# Nanobody substitutions against an AsnC/Lrp ligand binding domain

The target is an AsnC/Lrp ligand binding domain-containing transcription regulator from unclassified Candidatus Bathyarchaeota.

Target sequence, possibly a single domain: MTVAYVLAKVEAGKDEEVLKEVKKISGVQYAVPTYGMFDLHVEASFDTMDELDQFVFEKIRRIHGIRETVTLVAFRGI

Starting nanobody, numbered sequentially along the chain: QVQLVESGGGLAQAGGSLRLSCAASGRIDDSYVMAWFRQPPGKEREFVAAGLWIVGITYYADSVKGRFTISRDNAKNTVYLQMNSLKPEDTAVYYCAANRIDHEVRLDEADYWGQGTQVTVSS

In silico complex, binder last:
Amino acid sequence: MTVAYVLAKVEAGKDEEVLKEVKKISGVQYAVPTYGMFDLHVEASFDTMDELDQFVFEKIRRIHGIRETVTLVAFRGI
Amino acid sequence: QVQLVESGGGLAQAGGSLRLSCAASGRIDDSYVMAWFRQPPGKEREFVAAGLWIVGITYYADSVKGRFTISRDNAKNTVYLQMNSLKPEDTAVYYCAANRIDHEVRLDEADYWGQGTQVTVSS
């Protein structure tokens, strides 16, 4: 199992729309608003690294209203 | 250039506590993710905890949540792992790791690793 922790900056006025869209993505365990340098914190987990890569590089970045992301990838060794 | 040196390992009884230290040579600031990994005997190295200090968020493996705490002391350029309620399953070599924050950080492919400190927990 692999885990991605995503911190995102969101366009003003788009917080609710982005949160709604993020929660639809398969593998998302939770998504919550944050304060400070980032607006959104997402935790997602996947069975394979390919699924995690699609989440990080394709699915999350394509959501309208997401401006910048920092992604931490963590996994248990197999 | 960063060098990481772990210390504070040793022998503990089940239910006991230890605090590991990771001293960094060279500048470690909020632009780094600091993490702890461990390698149990005969097993692959596994994630334990990480601190993303720029936003004040910490992450823990499920197996250590509520028992272990990662923290840092900027004045000493040192990261700590407080390990409470130790179990024999926590026996491992513990490694400190550092990643410079970019758009993607793969914690197990860290830029810098320490040499490790042995923790042994007996029943």
């Amino acid at each position: 199992m692999t885990v991605a922790y995503v911190l995102a900056k969101v366009e003003a006025g788009k917080d609710e729309e982005v949160l709604k869209e993020v929660k639809k993505i398969s593998g998302v365990q939770y998504a919550v608003p944050t304060y400070g340098m980032f607006d959104l914190h997402v935790e997602a987990s996947f069975d394979t690294m390919d699924e995690l890569d699609q989440f990080v590089f394709e699915k999350i970045r394509r959501i309208h209203g997401i401006r910048e992301t920092v992604t931490l990838v963590a996994f248990r060794g197999i | 250039q960063v060098q990481l040196v772990e210390s504070g390992g040793g022998l503990a009884q089940a239910g006991g506590s230890l605090r590991l230290s990771c001293a960094a040579s060279g500048r470690i600031d909020d632009s780094y993710v600091m993490a702890w990994f461990r390698q149990p005997p005969g097993k692959e190295r596994e994630f334990v905890a990480a601190g993303l200090w720029i936003v004040g968020i910490t992450y823990y493996a499920d197996s250590v949540k509520g028992r272990f705490t990662i923290s840092r002391d900027n004045a000493k350029n040192t990261v700590y792992l407080q390990m409470n309620s130790l179990k024999p399953e926590d026996t491992a070599v513990y490694y400190c790791a550092a990643n410079r924050i970019d758009h993607e950080v793969r914690l197990d492919e860290a830029d810098y690793w320490g040499q490790g400190t042995q923790v042994t927990v007996s029943s």

All structures and binding outcomes here are computed predictions, and none is a laboratory measurement.

## E104D and D108R

Q: In the nanobody's CDR3, E104 rests against target F57 and V73, near the like-charged D53, while D108 touches target F75. What do E104D and D108R do together?

A: Predicted affinity falls, and the mutant has no reliable binding pose. One side chain shortens while the other reverses charge, and either could be responsible.

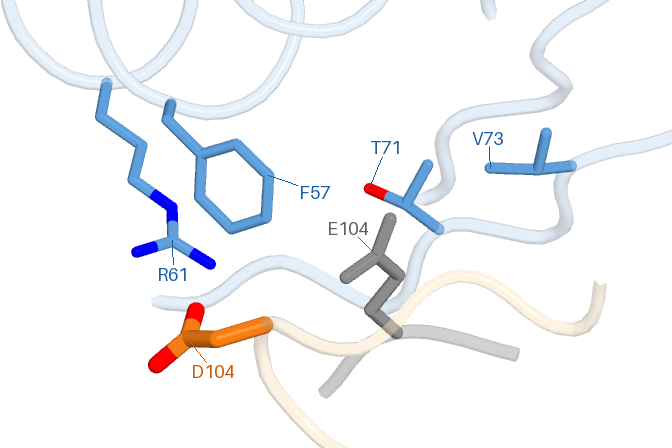
E104D overlaid on the earlier pose near target F57, R61 and V73, with the old side chain gray, the new one orange and target residues blue. Dashes in these pictures mark polar contacts in a single prediction; the text follows the consensus of the predictions, so the two can differ.

## Y59F

Q: Y59 in CDR2 lies against target Y5, H41 and L72. What happens when Y59F removes its hydroxyl?

A: Predicted affinity falls, with no dependable placement on the target. The ring alone appears insufficient, though the original contacts do not reveal what the hydroxyl contributes.

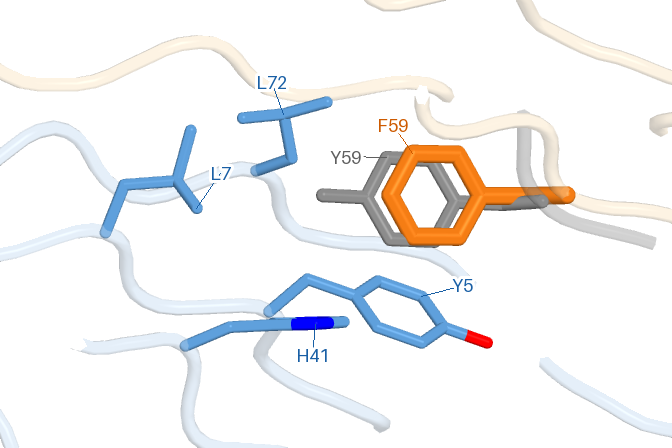
Y59F beside target Y5, H41 and L72.

## Y59K and V105L

Q: Y59 meets target Y5, H41 and L72. In CDR3, V105 also touches L72, and its backbone hydrogen-bonds to that of target T71 and V73. How does Y59K with V105L fare?

A: The pair makes predicted affinity fall and leaves the pose uncertain. Lysine gives up the ring, and leucine gives up the beta branching that suits strand pairing, but their effects cannot be separated.

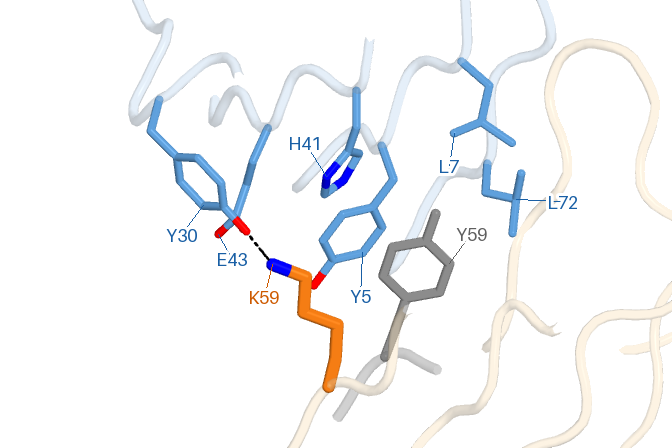
Y59K among target Y5, H41, E43 and L72.

## V105T

Q: V105 pairs with the target backbone at T71 and V73 and leans on L72. What comes of swapping a methyl for a hydroxyl in V105T?

A: Predicted affinity barely moves, so the starting design remains the running best. T105 keeps these interactions, although binder L52 loses touch with target L7. Threonine shares valine's branched shape, which probably preserves the pairing.

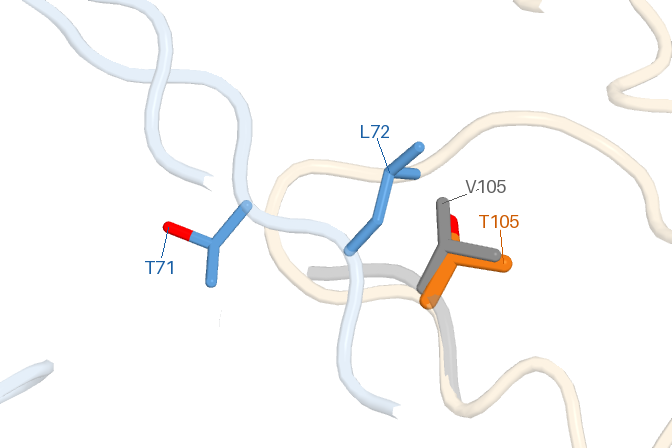
V105T next to target T71 and L72.

## Y59N

Q: Y59N puts a small amide where the tyrosine contacts target Y5, H41 and L72. What is the effect?

A: Predicted affinity falls, and no trustworthy pose emerges. Asparagine can hydrogen-bond, but it probably lacks the reach and flat surface to cover this patch.

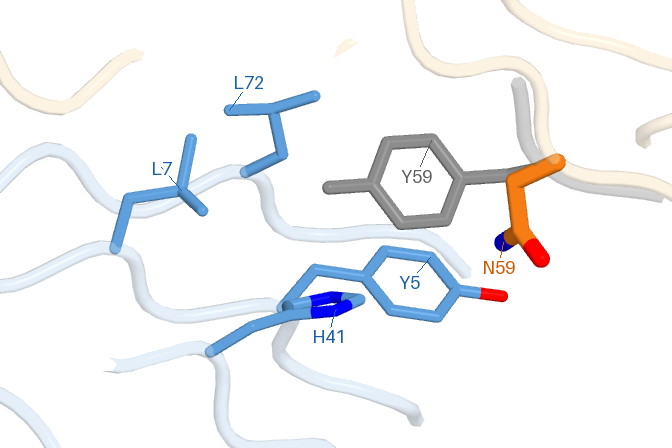
Y59N overlaid on the earlier pose, with target Y5, H41 and L72.

## V33A and I101V

Q: V33 in CDR1 touches target L72, and I101 in CDR3 touches target V70. What follows from V33A plus I101V?

A: There is a fall in predicted affinity, and the binding mode is unresolved. Both substitutions trim carbon from hydrophobic contacts and may leave gaps, though neither is tested alone.

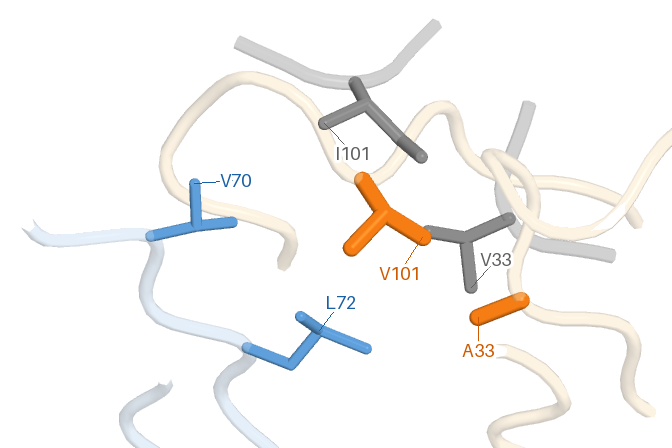
V33A and I101V with target V70 and L72.

## L107W

Q: L107 in CDR3 sits against target V73 and A74 and makes a backbone hydrogen bond with V73. How does the larger L107W do?

A: Predicted affinity falls, and the nanobody is not placed with any certainty. A rigid indole may be too bulky where the two backbones run so close.

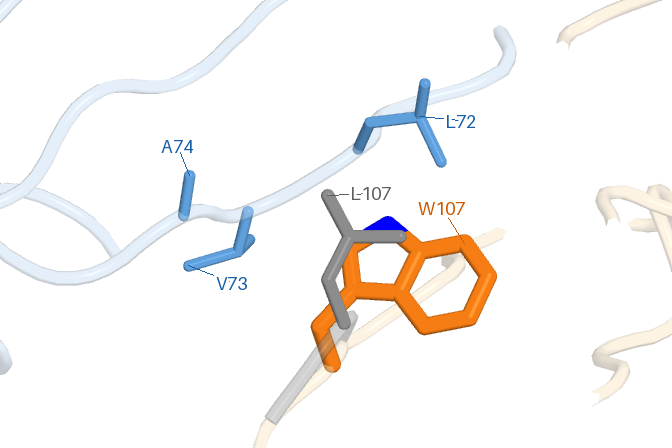
L107W beside target L72, V73 and A74.

## Y59T and L107M

Q: Y59 covers target Y5, H41 and L72, while L107 bonds to the target backbone at V73 and touches V73 and A74. What about Y59T with L107M?

A: This mutant's predicted affinity falls, and its pose is unreliable. Losing the tyrosine could be enough to explain that, so methionine's own effect remains unknown.

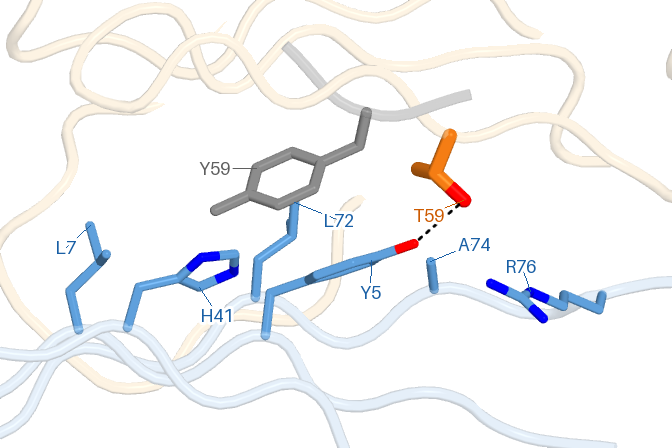
Y59T near target Y5, H41 and L72.

## L52I

Q: L52 in CDR2 contacts target L7. Does it matter if L52I moves the side chain's branch point?

A: Predicted affinity falls, with no settled pose. Size and hydrophobicity are unchanged, so shape is the likely issue, perhaps through its effect on the loop.

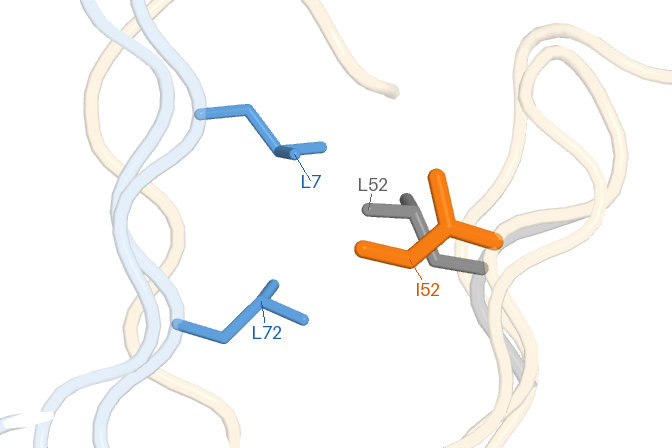
L52I with target L7 and L72.

## I54F

Q: I54 in CDR2 rests on target M37, a loop residue. What does an aromatic ring do here in I54F?

A: Predicted affinity falls, and the model finds no convincing arrangement. Rings often sit well against methionine, so the original contact does not explain this result.

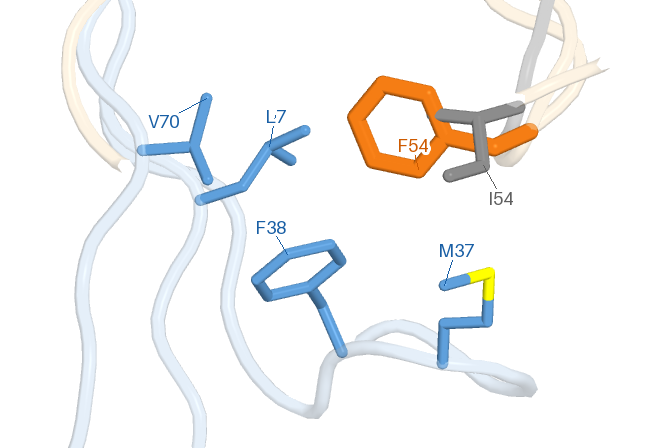
I54F near target L7, M37 and F38.

## E104D and D108N

Q: E104 lies by target F57, V73 and the acidic D53, and D108 touches target F75. How does E104D combine with D108N?

A: Predicted affinity rises, and this mutant becomes the running best. D104 forms a salt bridge with target R61 and no longer sits close to D53. N108 still touches F75 and now hydrogen-bonds to its backbone, as an amide donor can.

Either substitution may drive the gain. The earlier E104D mutant differs only at 108, however, so the prediction prefers asparagine to arginine there.

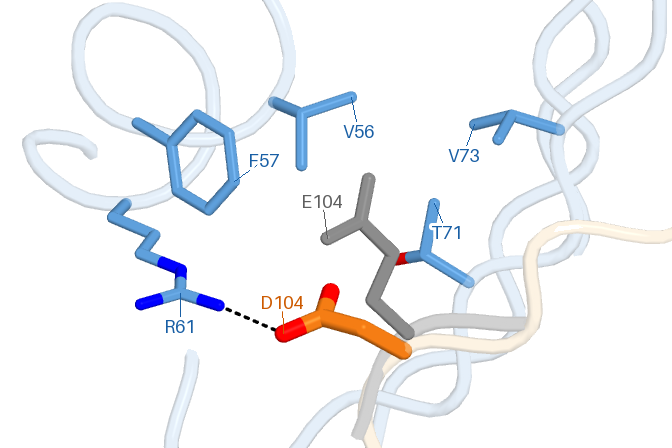
E104D with target F57, R61 and V73.

## V55F

Q: In the running best, V55 of CDR2 touches target M37 and F38. What does V55F change?

A: Predicted affinity stays about level, and the substitution is not kept. F55 holds those contacts and reaches target L7, while binder I54 loses M37. Binder L52, Y60 and R106 pick up interactions with target L72, Y5 and F75, respectively. The ring seems to rearrange the interface without a net benefit.

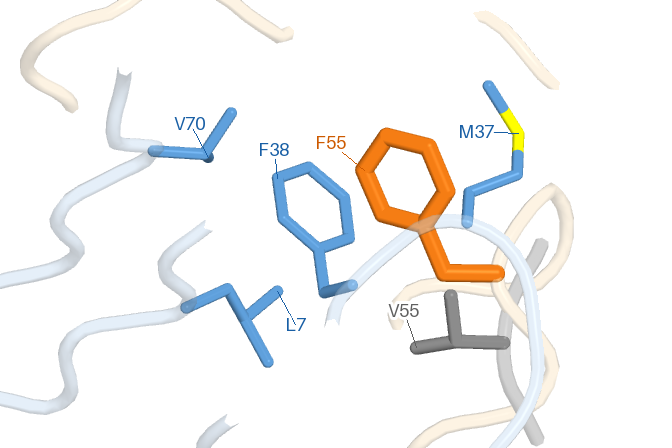
V55F beside target L7, M37 and F38.

## D104L

Q: D104 forms a salt bridge with target R61. What happens when D104L replaces the acid with a hydrocarbon?

A: Predicted affinity rises sharply, giving a new running best. L104 nestles against target F57, T71 and V73, and binder I101 regains contact with target V70. The R61 bridge is gone, as is the one between binder R106 and target D53. Covering this largely nonpolar spot between helix and strand is probably worth more than those charge pairs.

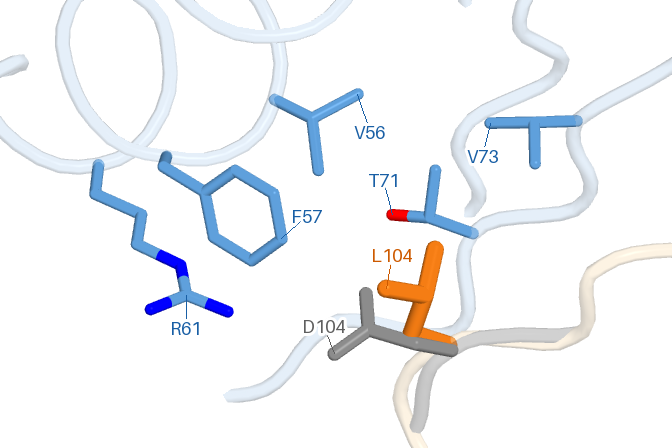
D104L among target V56, F57, T71 and V73.

## R106S

Q: R106 in CDR3 now lies against target V73. How does the short, polar R106S compare?

A: Predicted affinity falls steeply, and no reliable pose remains. Arginine's long stem may help cover V73, and its charge may still complement nearby target D53. Serine offers neither.

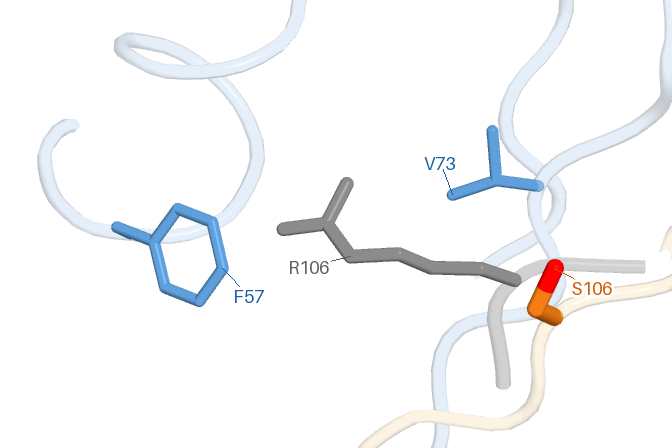
R106S with target F57 and V73.

## Y59R

Q: Y59 still contacts target Y5, H41 and L72. What does the long, positively charged Y59R do?

A: The result is a large fall in predicted affinity. R59 keeps Y5 and forms a salt bridge with target E43, but lets go of H41 and L72. Binder I57 shifts from target L7 to H41, binder F47 loses target Y5, and binder D62 is no longer near E43. Better charge pairing apparently cannot make up for the tyrosine's fit.

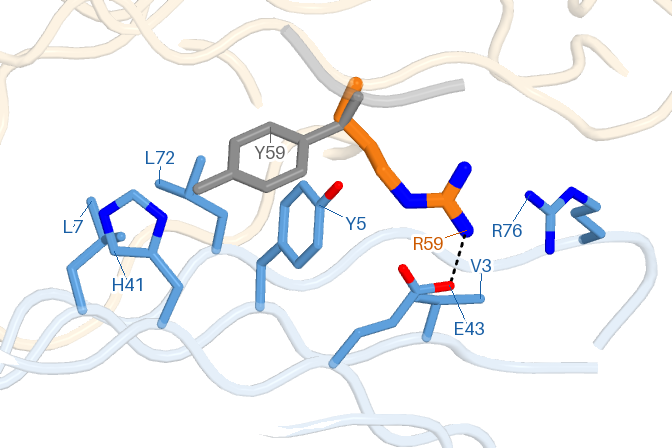
Y59R near target Y5, H41, E43 and L72.

## Y59D

Q: Y59D sets a short acid against the tyrosine's partners, target Y5, H41 and L72. How does it fare?

A: Predicted affinity falls a long way, and the pose becomes uncertain. Aspartate removes the ring and may be repelled by target E43. Taken together, the substitutions at 59 suggest that both ring and hydroxyl matter.

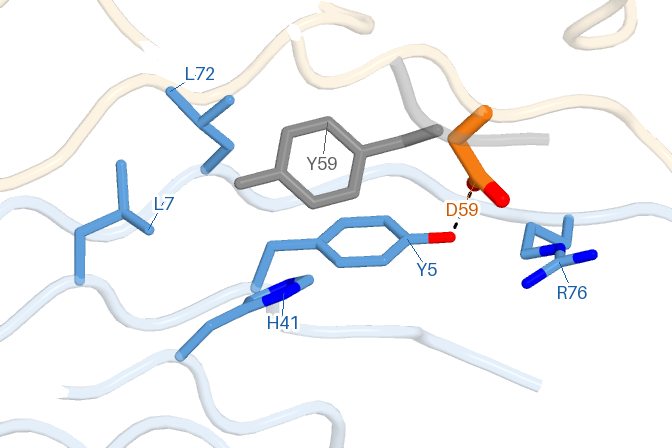
Y59D with target Y5, H41, L72 and R76.

## N99S

Q: N99 in CDR3 has no consistent contact with the target. Does N99S make a difference?

A: Predicted affinity rises, and the mutant takes over as the running best. S99 makes no consistent contact either, but binder E46, A61 and L104 now reach target F75, R76 and V56, respectively. The smaller residue may let the loop settle differently, though the contacts do not establish a mechanism.

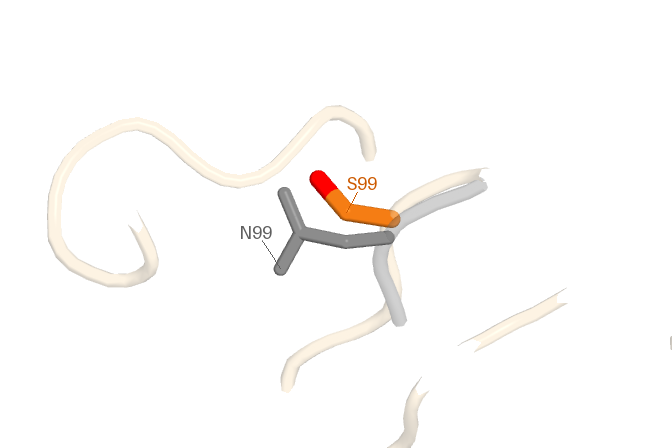
N99S, with no target residue close enough to draw.

## I54F with S99, L104 and N108

Q: I54 touches target M37 in the running best, which now carries S99, L104 and N108. What does I54F do in this setting?

A: Predicted affinity is essentially unchanged, so isoleucine stays. F54 contacts target M37 and F38, while binder N108 loses target A74. The same substitution lowered predicted affinity in the starting design, so the revised CDR3 may make the interface more forgiving.

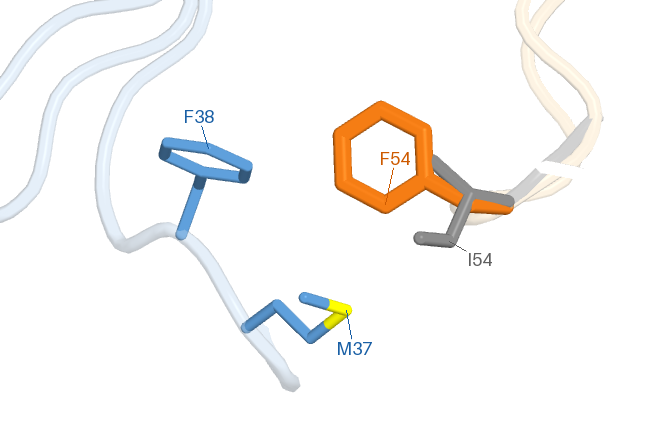
I54F beside target M37 and F38.

## The resulting design

The best design overall carries N99S, E104L (by way of aspartate) and D108N. Its predicted affinity is far above that of the start, and its interface is modelled with confidence.

Final sequence: QVQLVESGGGLAQAGGSLRLSCAASGRIDDSYVMAWFRQPPGKEREFVAAGLWIVGITYYADSVKGRFTISRDNAKNTVYLQMNSLKPEDTAVYYCAASRIDHLVRLNEADYWGQGTQVTVSS

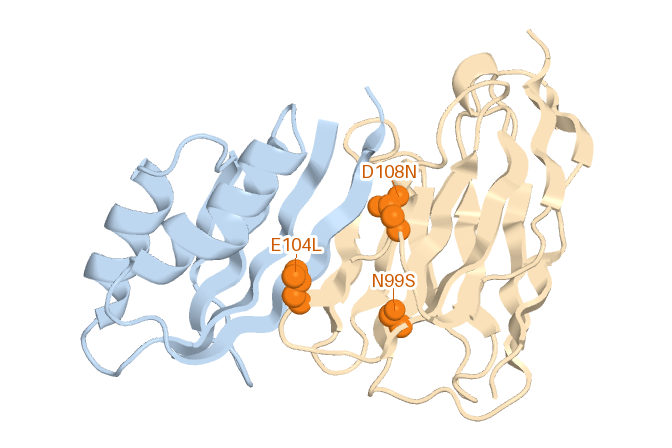
The whole final complex, with the target pale blue, the binder pale orange and side chains that differ from the start as orange spheres.

## What this target wants from a binder

The predictions favor a CDR3 that pairs with the target's strand, with binder H103, V105 and L107 making backbone hydrogen bonds to target T71 and V73. Position 105 accepts beta-branched valine or threonine. Position 104 does best with leucine, covering target V56, F57, T71 and V73. Arginine suits 106, where it touches V73 and, in the final design, again forms a salt bridge with D53. Asparagine at 108 bonds to the backbone of target F75, and serine is preferred to asparagine at 99.

In CDR2, the predictions favor tyrosine at 59, against target Y5, H41 and L72, and leucine at 52. Hydrophobic residues at 54 and 55 meet the target's M37 and F38 loop, where phenylalanine brings no gain. The framework completes the modelled interface: binder F47 pairs with the backbone of target F75, and binder D62 and K65 form salt bridges with target R76 and E43, respectively.

The predictions argue against replacing binder Y59, shortening R106 to serine, putting tryptophan at 107 or trimming V33 and I101 together. At both 59 and 104, they favor a close-fitting side chain over one that offers a salt bridge.